Interviewer: The target is a nuclear transport factor 2 family protein from Cryobacterium: MPTNFDIARAYWDAEITRDLDAIMAFYRDDATFVAPGWNLQGHDAIRGFYANASDLYPGLEVAIVHETTSGAESAFEWQSVLITSAGIRYPLRGINCMTVIGGKFAAVRSFYDTAELTSA

The starting antibody Fv, numbered sequentially along its heavy (HC) and light (LC) chains, is: VH: QVQLVQSGAEVKETGESLNISCKVSGNSLTSDAISWVRQMPGNGLEWMGRIFLGNSNTNYRPSFQGHVTISADKSTSTAYLQWRSLKASDTAMYYCARDDSGRLMDLSGSEGFDIWGQGTMVTVSS VL: EIVMTQSPLTLPVTPGAPASISCRSSQSLLDSYGDNYLDWYLQKPGQSPQLLIYLASKRASGVPDRFSGSGSGTDFTLKISRVEAEDVGVYYCMQRRSGYDFGQGTRLEIK

Predicted starting complex, target first:
């Protein structure tokens, strides 16, 4: 059985490719997703979040900094760089709290400061 | 072990078209970005443009916009640099380089152009 | 575009002596988390460029520890504590904070 860390690592490997089908394979059909500015239910809505991110930031770098896990629930501290089409780099750091059921995300709550993304 | 293998040297005349390639071999990732870098004879390095292999998002230095086309074939992990009409001033060495911007990084951060192709010499006679 | 200015443009050195190369950018390369998007490359005669230093101060894999990078914001330095014959070539800084721009290069020569 893969650990929650193994699943998260594979998920972030998929997210950095911006392949929406690969990313969505990590979500249960009835999953919930909460992030600053987003409160989503179900595959179609969550796919919209990733489609928007891919359009704005075709480049993505991610590192997993720390994990805390209790049963099906995990918190992953991460560091990332979002890269625009023009090559502008926006660093972002945060935490994802994830509930993993049957090897897939049932719920994701993402916490990060959006102030970096509003600088121009 | 990832390697960038470029197509061979080209000798062309002004006005001809040209397509040179950069194949990513080994354990390649569709998240990789490939940049093209020009080095004119006796001169320094000049970034031309970049393509993300996974989504084909492309950006050019303004001076190259419209003169060259950067493209990729995701299924073969190959990036291309193309001219429709070569100029004598296109005589240069052309490198491709991998920008590790899409790989899941460690805490050290991404390493700019960590892998370079061997170069493709293009000679354009008038 | 960010203008990258290197000095000196030619640097003759005696083998075993230290060397220092300066790179200045027209805009800050520092992000809000403390990373400077400045890399150093070496192009040895007849070879492709190779990465030496990334993020201003971190050595790429396989790069000897006699190479070090320092600086922040707009001013950066590459140092070679003890120059060896194989260090001959042209050194380039490059910014990747916003797009990509190379410095004009510094030719290191053995005298």
């Amino acid at each position: 059985m893969p650990t929650n860390f193994d699943i998260a690592r594979a998920y972030w490997d998929a997210e950095i490719t911006r392949d929406l089908d690969a990313i969505m394979a990590f979500y249960r059909d009835d999953a919930t997703f909460v992030a600053p500015g987003w409160n989503l239910q179900g595959h179609d809505a969550i796919r919209g979040f990733y489609a928007n991110a891919s359009d704005l930031y075709p480049g993505l770098e991610v590192a997993i900094v720390h994990e805390t896990t209790s049963g099906a629930e995990s918190a992953f501290e991460w560091q990332s760089v979002l890269i625009t089409s023009a090559g502008i780099r926006y660093p972002l750091r945060g935490i994802n709290c994830m509930t993993v059921i049957g090897g897939k995300f049932a719920a994701v709550r993402s916490f990060y400061d959006t102030a970096e993304l509003t600088s121009a | 072990q990832v390697q960038l293998v470029q197509s061979g040297a080209e000798v062309k005349e002004t006005g001809e078209s040209l397509n040179i390639s950069c194949k990513v071999s080994g354990n390649s990732l569709t998240s990789d970005a490939i940049s093209w870098v020009r080095q004119m004879p006796g001169n320094g390095l000049e970034w031309m443009g970049r393509i993300f292999l996974g989504n084909s998002n492309t950006n050019y230095r303004p001076s190259f916009q419209g003169h060259v086309t950067i493209s990729a074939d995701k299924s073969t992990s190959t990036a291309y640099l193309q001219w429709r009409s070569l100029k004598a001033s296109d005589t240069a060495m052309y490198y491709c380089a991998r920008d590790d911007s899409g790989r899941l990084m460690d805490l050290s951060g991404s390493e700019g152009f960590d892998i370079w192709g061997q170069g493709t010499m293009v000679t354009v006679s008038s | 575009e960010i203008v990258m200015t290197q000095s000196p443009l030619t640097l003759p050195v005696t083998p075993g002596a230290p060397a220092s190369i300066s790179c200045r950018s027209s805009q800050s390369l520092l992000d809000s988390y403390g990373d400077n998007y400045l890399d150093w490359y070496l192009q040895k005669p007849g070879q492709s460029p190779q990465l030496l230093i990334y993020l201003a101060s971190k050595r790429a894999s396989g790069v000897p520890d006699r190479f070090s990078g320092s600086g922040s914001g707009t001013d950066f330095t590459l140092k070679i504590s003890r120059v060896e014959a194989e260090d001959v070539g042209v050194y380039y800084c490059m910014q990747r904070r916003s797009g990509y721009d190379f410095g004009q290069g510094t030719r290191l020569e053995i005298k």

All structures and binding outcomes here are predicted rather than measured.

What is the expected outcome of HC N55→F/S101→A?

Designer: Probably much weaker binding. In the starting design, HC N55 hydrogen-bonds to the backbone of target P58, and HC S101 rests against target E61. Phenylalanine cannot make that bond, but the mutant has no reliable placement, so neither replacement can be singled out.

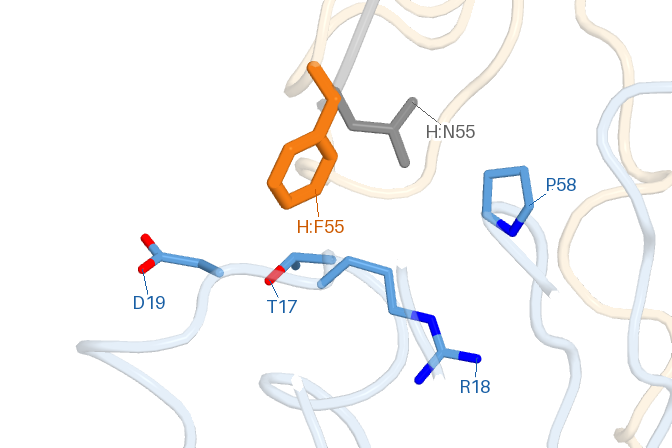
HC N55→F is overlaid on the earlier pose, with the old side chain gray, the new one orange, and target T17, R18, D19 and P58 blue. In every panel, a dashed line is a polar contact in that particular model; the text counts only contacts that most of the models share.

Interviewer: Is HC S110→G a favourable change?

Designer: No, it is predicted to be strongly unfavourable. This CDR-H3 serine hydrogen-bonds to target E61, and with glycine the model finds no convincing complex. Losing the hydroxyl, and perhaps loosening the loop, could explain that.

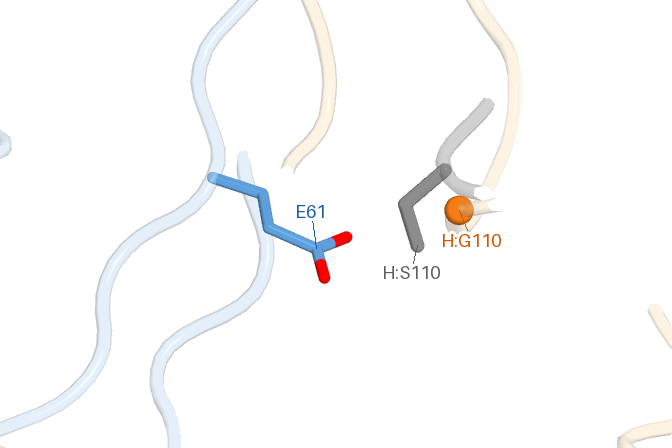
HC S110→G is shown beside target E61.

Interviewer: How does HC R50→Q affect the bound state?

Designer: The modelled complex is greatly destabilised. HC R50, in CDR-H2, hydrogen-bonds to the backbone of target S85. The shorter glutamine may not reach, though the mutant's position is too uncertain to tell.

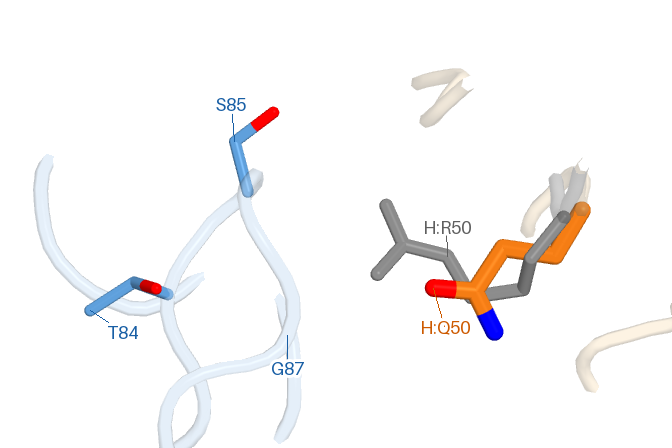
HC R50→Q is overlaid on the earlier pose near target T84, S85 and G87.

Interviewer: With LC Y33→F/S98→Y, would binding suffer?

Designer: No, predicted binding improves, and this mutant becomes the incumbent. In CDR-L1, F33 keeps tyrosine's contacts with target P91 and R93 and adds L92. In CDR-L3, Y98 lies against target I88, which serine only grazes. Elsewhere, HC L104 gains target W12, while LC R97 loses a hydrogen bond to the backbone of target R89. Better nonpolar packing plausibly helps, though either replacement could be responsible.

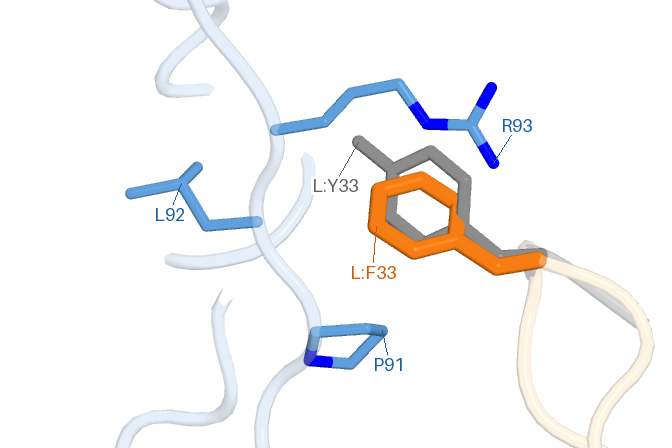
LC Y33→F is shown with target P91, L92 and R93.

Interviewer: What should we expect from HC G102→F/LC R97→N?

Designer: Probably far poorer binding. In the incumbent, HC G102 brushes target I16, and LC R97 pairs backbone to backbone with target R89. Phenylalanine might crowd the interface or asparagine reshape CDR-L3, but no dependable structure emerges to decide.

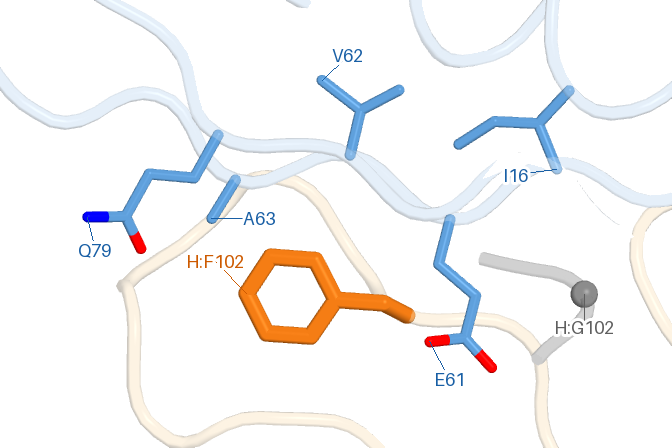
HC G102→F is overlaid on the earlier pose among target I16, E61, V62, A63 and Q79.

Interviewer: Does HC N57→W/S101→A favour binding?

Designer: No, the prediction is much worse, with no clear docking arrangement. HC N57 fits against target P58 and S85 and hydrogen-bonds to the latter, a fit bulky tryptophan may spoil. Alanine also removes the hydroxyl from HC S101, beside target E61, so the cause is unresolved.

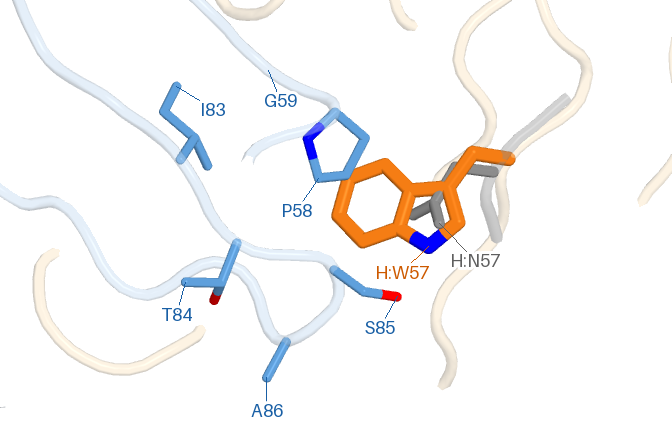
HC N57→W is overlaid on the earlier pose near target P58, G59, S85 and A86.

Interviewer: How would you characterise the impact of LC R97→Q?

Designer: The bound state is predicted to be stabilised, making this the incumbent. Glutamine keeps the backbone pairing with target R89 and adds a hydrogen bond to that residue's backbone. The HC T58 backbone gains a bond to target S85, although HC D99 loses its salt bridge to target R89. A neutral polar side chain may suit this positively charged neighbourhood, provided it is long enough.

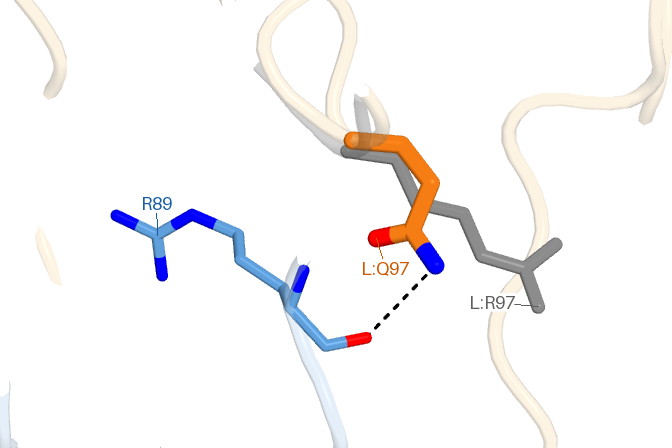
LC R97→Q is shown beside target R89.

Interviewer: Would HC F52→I/N55→D hurt binding?

Designer: Yes, severely, according to the prediction. HC F52 covers target P58 and G59, while HC N55 bonds to the P58 backbone. Isoleucine lacks the flat ring, and aspartate's side chain cannot donate a hydrogen bond. Either could matter, but the mutant cannot be placed reliably.

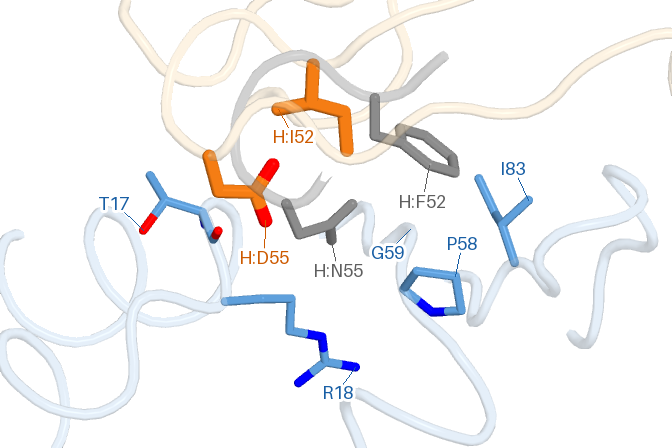
HC F52→I/N55→D is shown with target T17, R18, P58, G59 and I83.

Interviewer: What is the likely result of LC D31→F/Q97→F?

Designer: A large predicted loss, with no trustworthy complex. LC D31 normally touches target P91, and LC Q97 bonds to the backbone of target R89. The rings may be too bulky, and phenylalanine gives up glutamine's hydrogen-bonding amide.

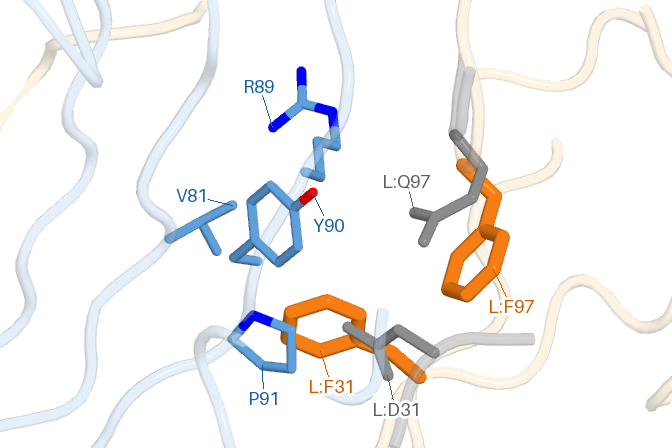
LC D31→F/Q97→F is shown with target V81, R89, Y90 and P91.

Interviewer: Is LC F33→W favourable?

Designer: No, it is computed to be unfavourable. The incumbent's phenylalanine contacts target P91, L92, R93 and E116. Tryptophan keeps all but L92, suggesting that the larger ring sits less snugly.

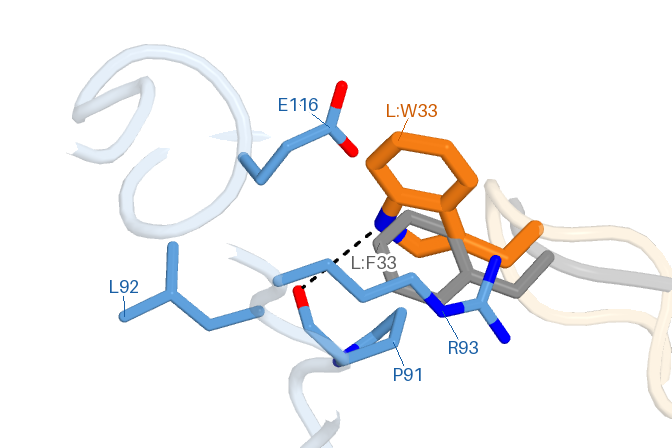
LC F33→W is shown against target P91, L92, R93 and E116.

Interviewer: What does LC D31→T do to the bound state?

Designer: It destabilises it in the model. Both residues touch target P91, so the local contact does not explain this. Further away, HC D99 regains its salt bridge with target R89 while HC T58 loses its bond to target S85, hinting at a shift across the interface.

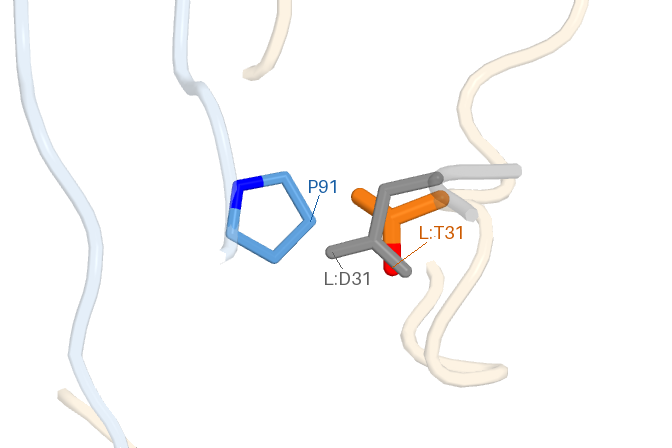
LC D31→T is shown beside target P91.

Interviewer: Would binding suffer with HC S31→G/LC D35→K?

Designer: No, it is expected to improve, and both replacements join the incumbent. In CDR-H1, serine rests on target I16 and T17, which glycine only skims. Neither aspartate nor lysine at LC 35 contacts the target consistently. The contacts leave this gain unexplained.

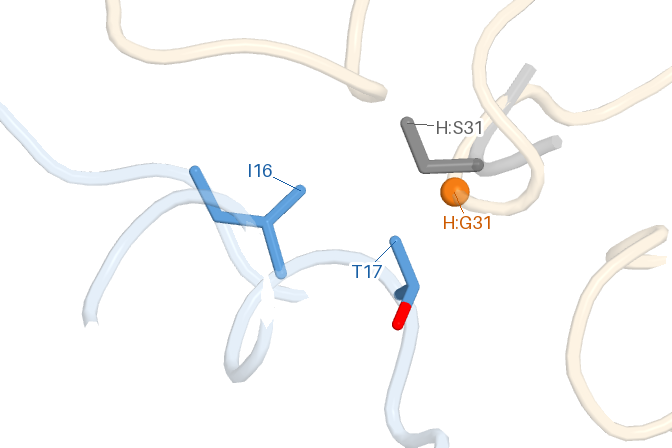
HC S31→G is shown with target I16 and T17.

Interviewer: What outcome do you expect for LC F33→Y/G99→I?

Designer: Probably greatly diminished binding. Tyrosine loses contact with target E116. Isoleucine keeps glycine's backbone bond to target G87 and adds packing against A86 and G87. However, HC R50, N57 and T58 all lose their hydrogen bonds to target S85, while HC N59 gains one. The added bulk may displace that target loop from CDR-H2, though its effect is not isolated.

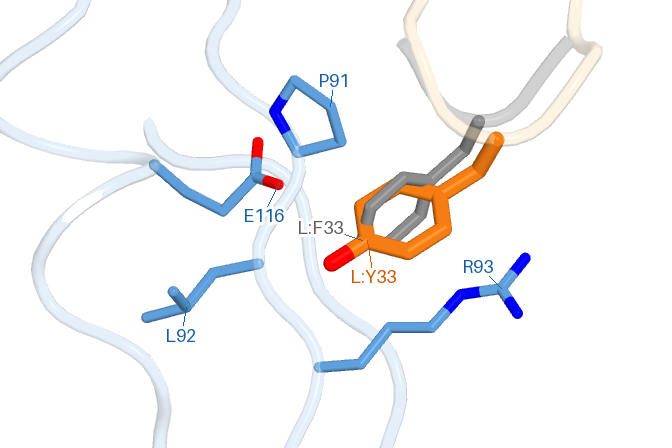
LC F33→Y is shown with target P91, L92, R93 and E116.

Interviewer: Is LC F33→N/G99→S a helpful change?

Designer: No, predicted binding falls. Of phenylalanine's contacts, asparagine retains only target P91. Serine preserves the backbone bond to target G87, but HC T58 loses its bond to target S85. Reduced coverage and a disturbed loop could both contribute.

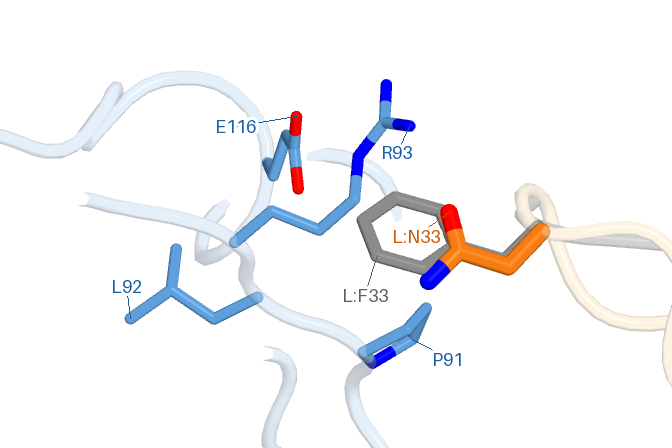
LC F33→N is shown near target P91, L92, R93 and E116.

Interviewer: How does the complex respond to HC S110→T/LC F33→T?

Designer: It is predicted to be less stable. HC T110 keeps the hydrogen bond to target E61 and adds packing there, but LC T33 reaches only target P91. HC L107 also loses target V65, and LC D31 loses target P91. The missing ring is a plausible cause, although a shift in CDR-H3 may contribute.

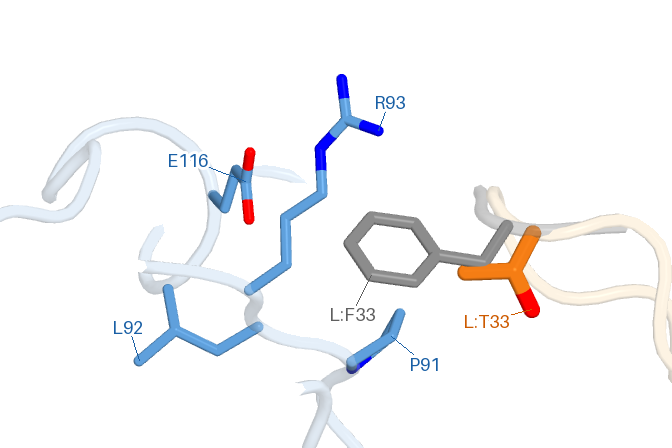
LC F33→T is shown beside target P91, L92, R93 and E116.

Interviewer: Would HC G102→S/LC G99→M cost binding?

Designer: Yes, the predicted cost is large. HC S102 loses glycine's faint contact with target I16. Methionine keeps the backbone bond to target G87 and packs against it. Yet HC N57 and T58 lose their bonds to target S85 as HC N59 gains one, and LC F33 loses target E116. The resemblance to the isoleucine mutant suggests crowding at LC 99.

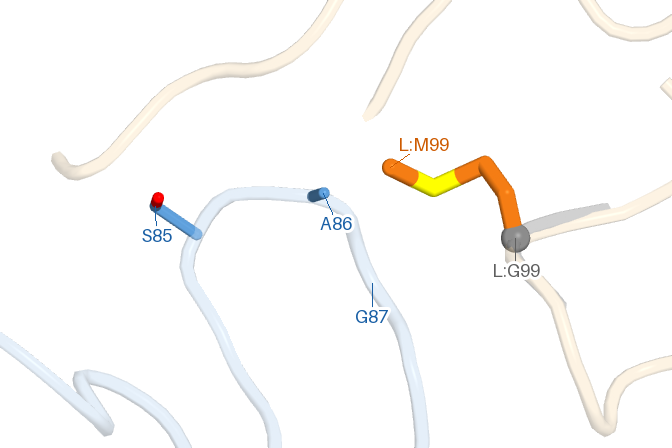
LC G99→M is shown with target S85, A86 and G87.

Interviewer: Which design comes out best overall?

Designer: The one carrying HC S31→G and LC Y33→F/D35→K/R97→Q/S98→Y. Its interface is confidently modelled, and it is predicted to bind far better than the starting design. Its sequence is: VH: QVQLVQSGAEVKETGESLNISCKVSGNSLTGDAISWVRQMPGNGLEWMGRIFLGNSNTNYRPSFQGHVTISADKSTSTAYLQWRSLKASDTAMYYCARDDSGRLMDLSGSEGFDIWGQGTMVTVSS VL: EIVMTQSPLTLPVTPGAPASISCRSSQSLLDSFGKNYLDWYLQKPGQSPQLLIYLASKRASGVPDRFSGSGSGTDFTLKISRVEAEDVGVYYCMQRQYGYDFGQGTRLEIK

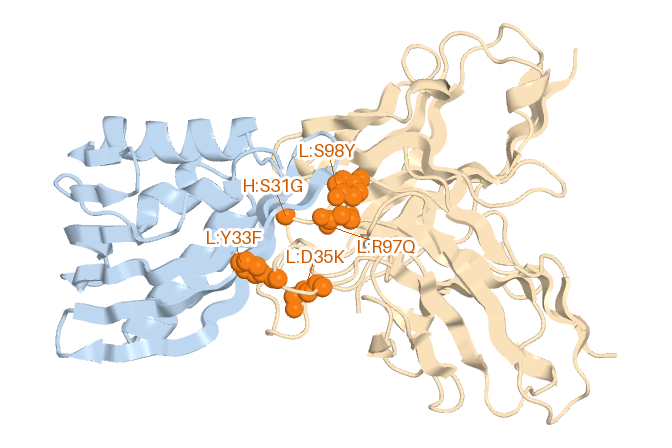
The final complex shows the target in pale blue and the binder in pale orange, with side chains that differ from the start as orange spheres.

Interviewer: What does this target want from a binder?

Designer: The predictions favour hydrogen bonds to its exposed backbone, supported by close packing. HC M105 pairs with target V62, flanked by nonpolar HC L104 and L107, while LC Q97 and G99 pair with target R89 and G87. CDR-H2 holds the target loops around P58 and S85 through aromatic F52, hydrogen-bonding R50, N55 and N57, and the T58 backbone.

They also favour a small hydroxyl side chain at HC 110 for target E61, glutamine over arginine at LC 97, and aspartate over threonine at LC 31. Phenylalanine appears to fit best at LC 33, across target P91 to R93, and tyrosine at LC 98 covers target I88.

They argue against removing the hydrogen bonds from HC 50 and 110 or enlarging LC 33. Paired replacements also caution against shrinking LC 33 or adding bulk at HC 55, HC 57, HC 102 and LC 99. Extra local packing seems a poor trade when it disrupts the bonds around target S85.